Target, a PH domain-containing protein from Pneumocystis: MKQTTLYDLNLRVLRMHYPSAISIIASSPYVVLYSFSESKKTWTKEHCEGTLFIFSTNKGYSYTILNRVSLESFSANLVCPDDLEYSDPYIIHKINNSIDKPIYLKKKTYVLDEIYGLWIWEAFDRQKISSVMINCAKRNVNT

Starting binder, a nanobody numbered sequentially along its chain: EVQLVESGGGVVQPGGSLRLSCVASRIDVSDFPMAWYRQTPGNQRDWLATIAPFGDTRYADSVKGRFTVSRDNAKNTVYLQMNSLRPEDTALYYCRDEFGGYWGQGTLVTVSS

The site is rich in aromatic side chains. The target's strands supply V32, Y34, W43, K45, E49, Y90 and W119, its loops supply Y30, R68, P89, W121 and E122, and a helix adds A123. At the start, the binder's CDR1 lies against Y34, W43, K45 and W119 of the target, CDR2 covers Y30, K45, W119, W121 and E122, and CDR3 sets a phenylalanine among several rings. All structures and binding effects here come from computation, not measurement.

## Variant 1: P33V

The P33V variant is predicted to bind far less avidly than the current lead, the starting design. P33, in CDR1, packs against the target's W119; with valine, the complex cannot be modelled confidently. Proline both restrains the backbone and offers a compact ring to the indole, and valine may fail in either role.

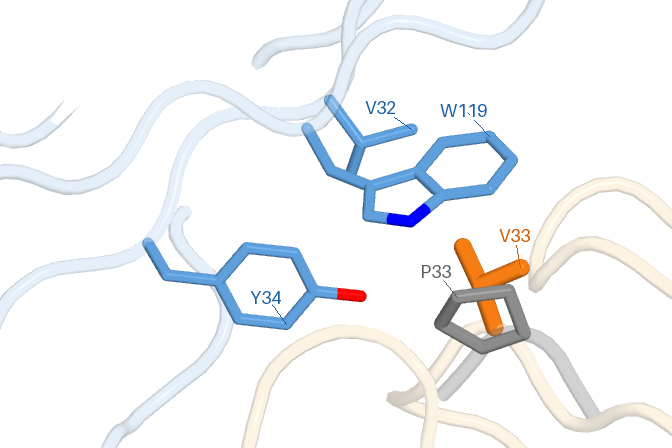
P33V near target V32, Y34 and W119, with the old side chain gray, the new one orange and target residues blue. In every panel, a dashed line is a polar contact in that particular model; the text goes by what most predictions agree on, which may be fewer bonds.

## Variant 2: R58K

The R58K variant's predicted grip is about the same as before. In CDR2, R58 rests on the target's W121 and forms a salt bridge with its E122. Lysine keeps both contacts and adds a hydrogen bond to the W121 backbone. Either long, positive side chain seems to serve, and the lead is unchanged.

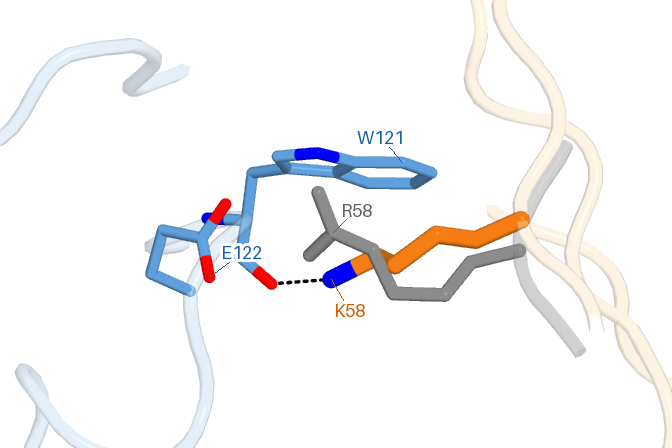
R58K beside target W121 and E122.

## Variant 3: T57G

With T57G in place, the binder is expected to hold the target more loosely. T57, in CDR2, only grazes the target's W121, yet the glycine variant has no reliable pose. So small a contact hardly explains the loss; added backbone flexibility might. The lead keeps T57.

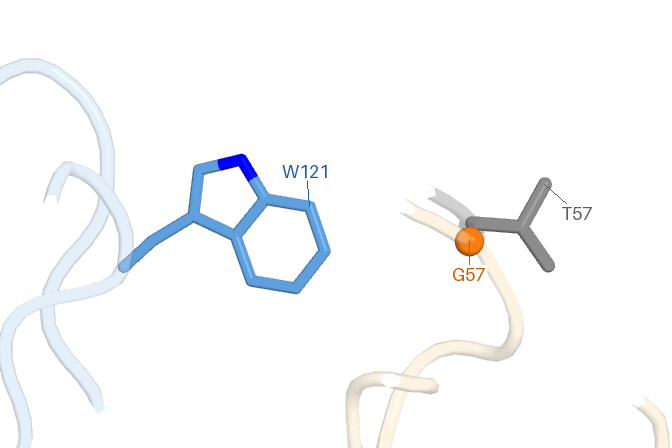
T57G beside target W121.

## Variant 4: E98S

Under E98S, computed binding is essentially unaffected. E98, in CDR3, brushes the target's P89 and W119, while serine brushes P89 and Y90. Neither engages the surface much, so the charge appears to matter little. The replacement is not kept.

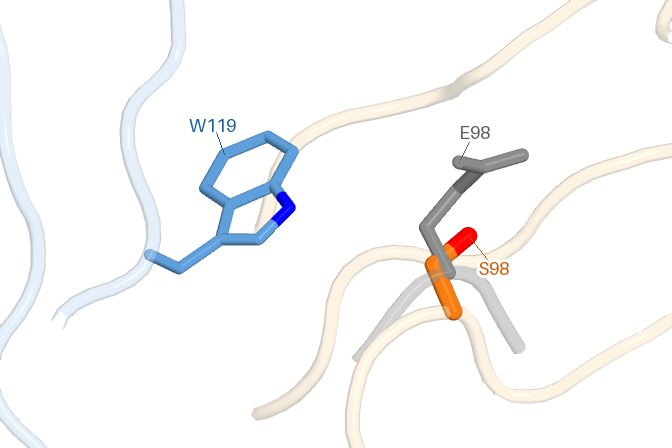
E98S near target W119.

## Variant 5: T50I+F54G+R58K

Predicted binding improves after T50I+F54G+R58K, and this becomes the current lead. All three lie in CDR2. T50 touches only the target's W121, whereas the more hydrophobic isoleucine reaches both W119 and W121. Glycine gives up F54's packing on the target's Y30, but its backbone hydrogen-bonds to Y30 and E49. K58 makes the same contacts as in variant 2.

Elsewhere, the binder's D56 gains a salt bridge with the target's R68, and its F99 loses contact with the target's G117. Since R58K alone is neutral, the gain probably involves position 50, position 54 or both.

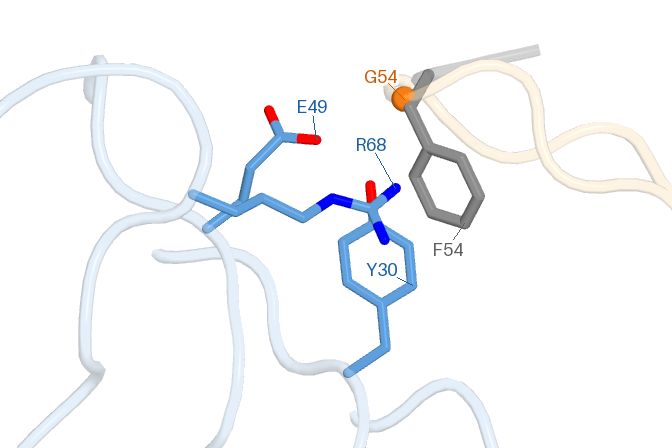
F54G with target Y30, E49 and R68.

## Variant 6: P33G+D56G+F99L

The P33G+D56G+F99L variant is expected to bind far less avidly than the current lead, and its placement is uncertain. In the lead, P33 sits on the target's W119, D56 pairs with R68 and touches W121, and F99 packs among Y34, W43, Y90 and W119. Two side chains vanish and an aromatic ring is lost, plausibly weakening all three loops at once. No single replacement can be blamed.

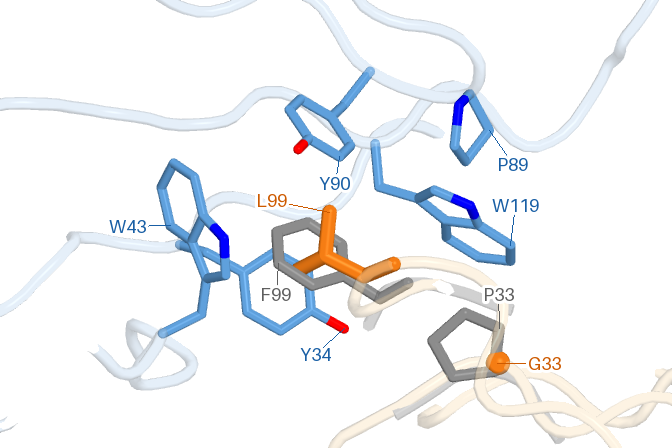
F99L and P33G with target Y34, W43, P89, Y90 and W119.

## Variant 7: I50V+A52L+K58I

The I50V+A52L+K58I variant's modelled grip is far looser than before, with no dependable pose. The lead's I50 and A52 share the target's W119 and W121, and A52 also meets Y30. Valine shortens the first side chain, while leucine may overfill the second's space. Isoleucine at 58 cannot reproduce lysine's hydrogen bond to the target's W121 or salt bridge to E122. Any of these could contribute, and none is kept.

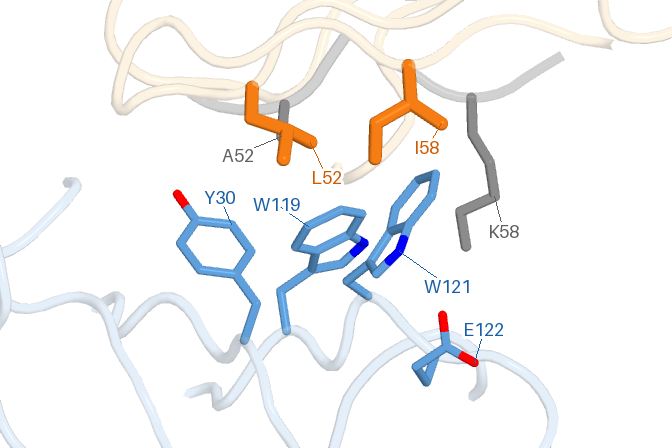
A52L and K58I with target Y30, W119, W121 and E122.

## Variant 8: D56Y

With D56Y in place, the binder is predicted to bind more tightly, and this becomes the current lead. D56, in CDR2, has a salt bridge with the target's R68 and lies against W121. Tyrosine retains the W121 contact, engages R68 through a hydrogen bond and adds packing on the target's Y30. A ring with a polar tip seems to suit this mixed aromatic and charged patch better than a short acid.

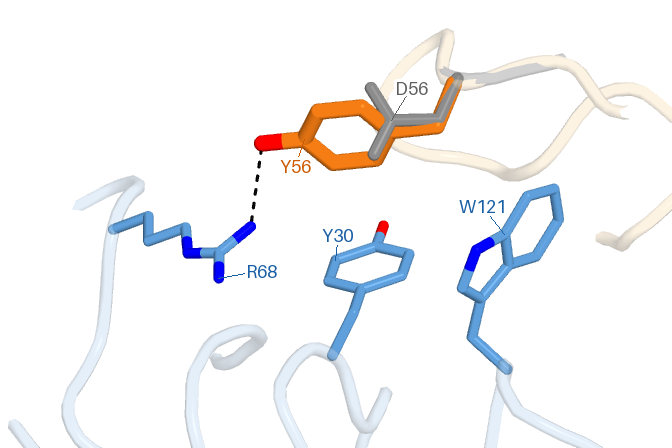
D56Y among target Y30, R68 and W121.

## Variant 9: G54N+T57M+K58M

Under G54N+T57M+K58M, computed binding is worse, so the lead stands. N54 keeps the backbone hydrogen bond to the target's Y30 and packs on that residue, but loses the bond to E49. M57 skims the target's W121 as threonine does, and M58 packs on it like lysine, though without a charge. The binder's P53 also loses contact with the target's V32. A side chain at 54 may shift the loop, but it is not tested alone.

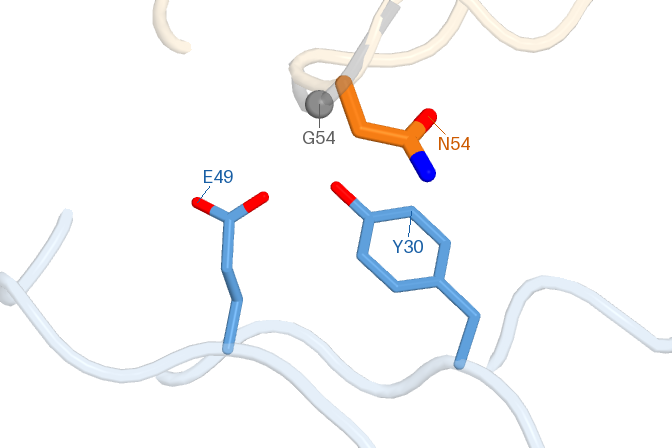
G54N beside target Y30 and E49.

## Variant 10: G54A+F99Y

Predicted binding falls after G54A+F99Y, and neither replacement is kept. Like asparagine, A54 hydrogen-bonds to and packs on the target's Y30 while losing E49, and the binder's P53 again leaves the target's V32. Y99 meets the same four target rings as F99. The repeated pattern suggests that even a methyl group at 54 disturbs the loop, although the new hydroxyl at 99 could also carry a cost.

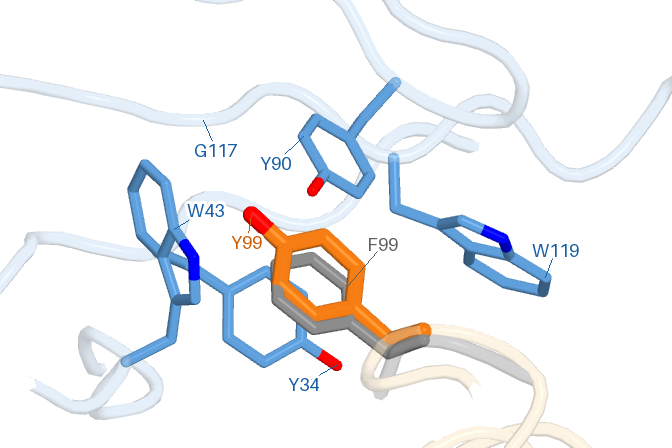
F99Y with target Y34, W43, Y90, G117 and W119.

## Variant 11: P33S+Y56H+K58Y

The P33S+Y56H+K58Y variant is predicted to bind far less avidly than the current lead, and no trustworthy pose emerges. Serine removes the proline ring from the target's W119. Histidine is shorter than Y56, which spans the target's Y30, R68 and W121, and tyrosine puts a bulky, neutral ring where K58 rests on W121. The result fits the earlier losses involving P33 without isolating that position.

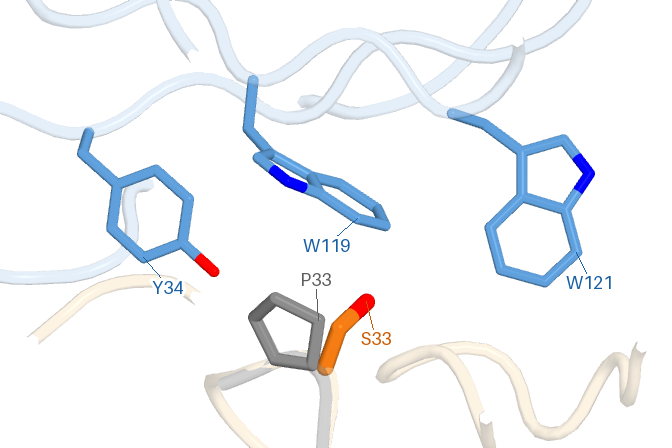
P33S near target Y34, W119 and W121, with the variant laid onto the earlier design's pose.

## Variant 12: D31L+F32L+T57S

The D31L+F32L+T57S variant's predicted grip is far looser than before, and it is set aside. In CDR1, L31 preserves the backbone hydrogen bond to the target's Y34 and the packing on K45, and L32 still meets Y34. S57 remains marginal at the target's W121, while the binder's G54 loses its bond to the target's E49. These modest changes do not explain so large a drop. Losing an acid near K45, or a ring against Y34, may matter.

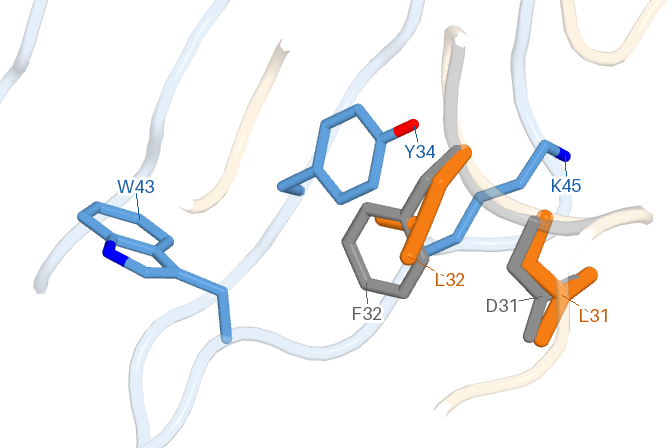
D31L and F32L with target Y34, W43 and K45.

## Variant 13: S30R+G100K

With S30R+G100K in place, the binder is expected to bind more tightly, and both replacements enter the current lead. Position 30, in CDR1, has no lasting target contact as serine or arginine. In CDR3, G100 has none either, but lysine packs on the target's W43, where its long chain and positive charge could suit the indole. That makes K100 the more evident contributor, though the pair is not separated. The binder's G54 loses its bond to the target's E49 here too, so that bond appears dispensable.

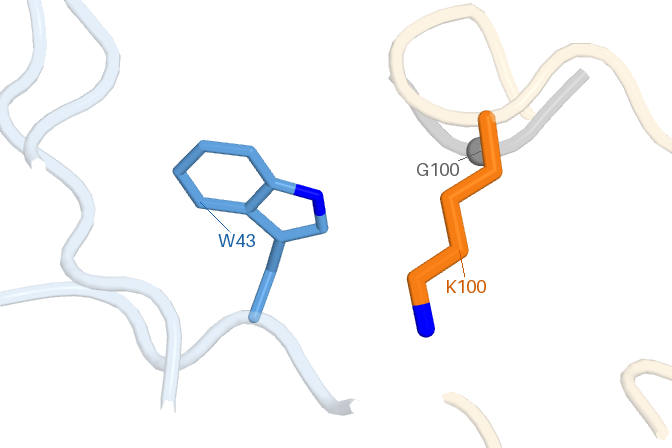
G100K beside target W43.

## Variant 14: F99P+K100V

Under F99P+K100V, computed binding is far worse, and the lead stands. Of the target's Y34, W43, Y90 and W119, all touched by F99, proline reaches only Y90. Valine loses K100's hold on W43 and finds no other steady partner. Most of CDR3's packing disappears, which probably accounts for the drop.

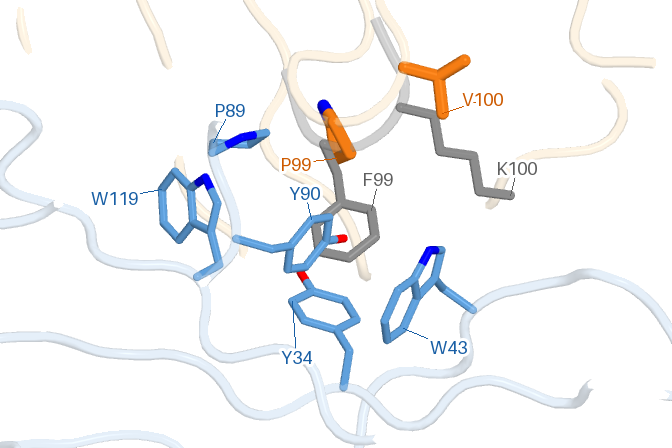
F99P and K100V with target Y34, W43, P89, Y90 and W119.

## Variant 15: P53L

Predicted binding falls sharply after P53L, and the variant cannot be placed with confidence. P53, in CDR2, fits against the target's V32 and K45. Leucine is bulkier and releases the backbone restraint, so it may crowd the surface or reshape the loop. Proline stays.

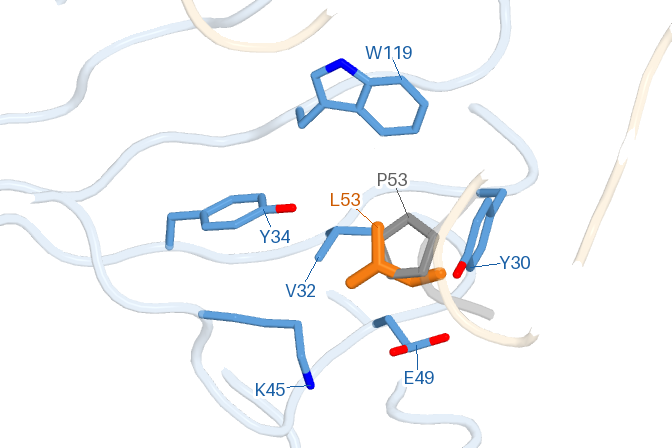
P53L with target Y30, V32, Y34, K45, E49 and W119.

## Variant 16: F32T

The F32T variant is predicted to bind less avidly than the current lead. F32 packs on the target's Y34 and W43, whereas threonine scarcely reaches Y34. The binder's A52 trades the target's W119 for Y30, and its G54 regains the bond to E49. These shifts apparently cannot make up for the missing ring, and F32 is retained.

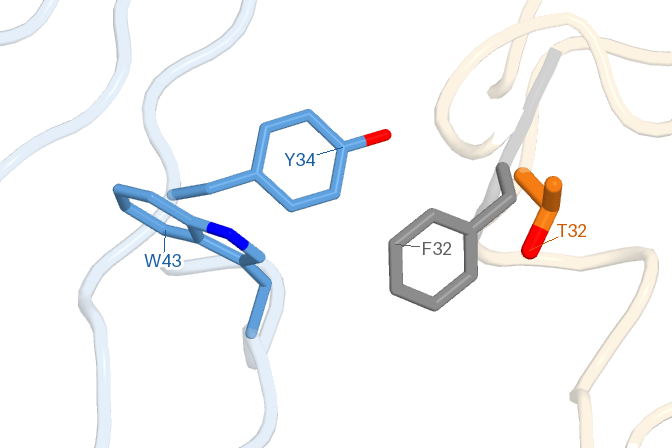
F32T beside target Y34 and W43.

## Variant 17: D31W+P53L

The D31W+P53L variant's modelled grip is far looser than before, with no reliable pose. D31 hydrogen-bonds through its backbone to the target's Y34 and, like P53, lies against the target's K45. Both replacements add bulk there. Because P53L alone causes a large loss, little can be concluded about tryptophan at 31, and neither is kept.

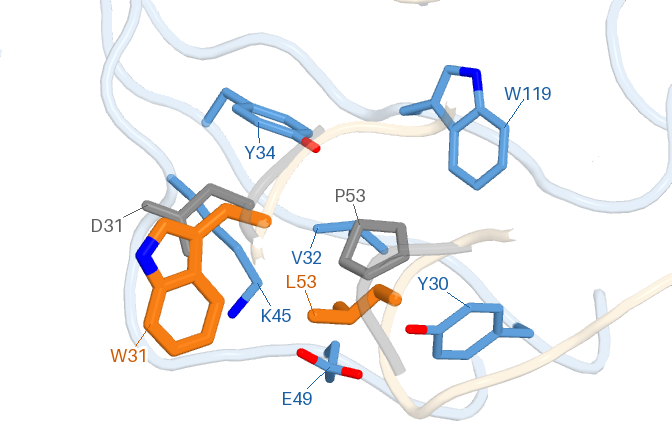
P53L and D31W near target Y30, V32, Y34, K45, E49 and W119, with the variant laid onto the earlier design's pose.

## The final design

The best design overall is variant 13, carrying S30R+T50I+F54G+D56Y+R58K+G100K. It is predicted to bind far better than the starting nanobody, with a confidently modelled interface.

Final sequence: EVQLVESGGGVVQPGGSLRLSCVASRIDVRDFPMAWYRQTPGNQRDWLAIIAPGGYTKYADSVKGRFTVSRDNAKNTVYLQMNSLRPEDTALYYCRDEFKGYWGQGTLVTVSS

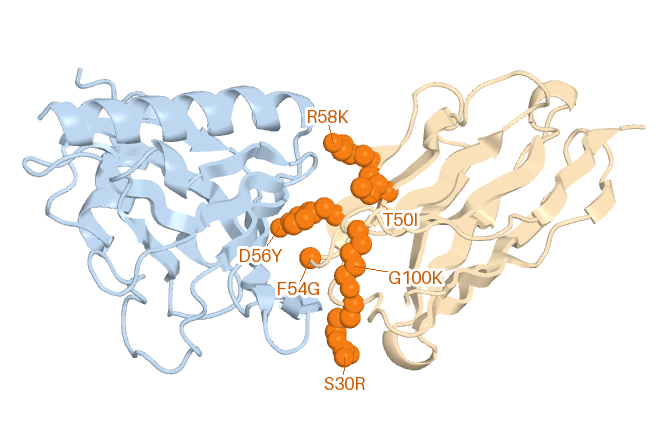
The whole final complex, with the target pale blue, the binder pale orange and side chains that differ from the start as orange spheres.

## What this target wants

The predictions favor a binder that covers the target's aromatic rings with closely fitting side chains. On one side, phenylalanines at binder positions 32 and 99 meet the target's Y34 and W43, with F99 also reaching Y90 and W119. A long lysine at 100 extends the cover of W43. On the other side, hydrophobic I50 and small A52 share the target's W119 and W121, while Y56 joins Y30, W121 and R68, the clearest gain from a single replacement. Lysine or arginine serves at 58, beside the target's W121 and E122.

The predictions also favor prolines at binder positions 33 and 53, against the target's W119 and its V32 and K45 respectively. D31 and G54 supply backbone hydrogen bonds to the target's Y34 and Y30, though the evidence for these two residues comes only from combined replacements. Position 98 accepts serine without benefit.

The changes to avoid, on these predictions, are replacing either proline, trading the rings at 32 or 99 for smaller side chains, and putting glycine at 57. Added bulk at 52 or 54 and loss of the positive charge at 58 are also suspect, although none is tested alone.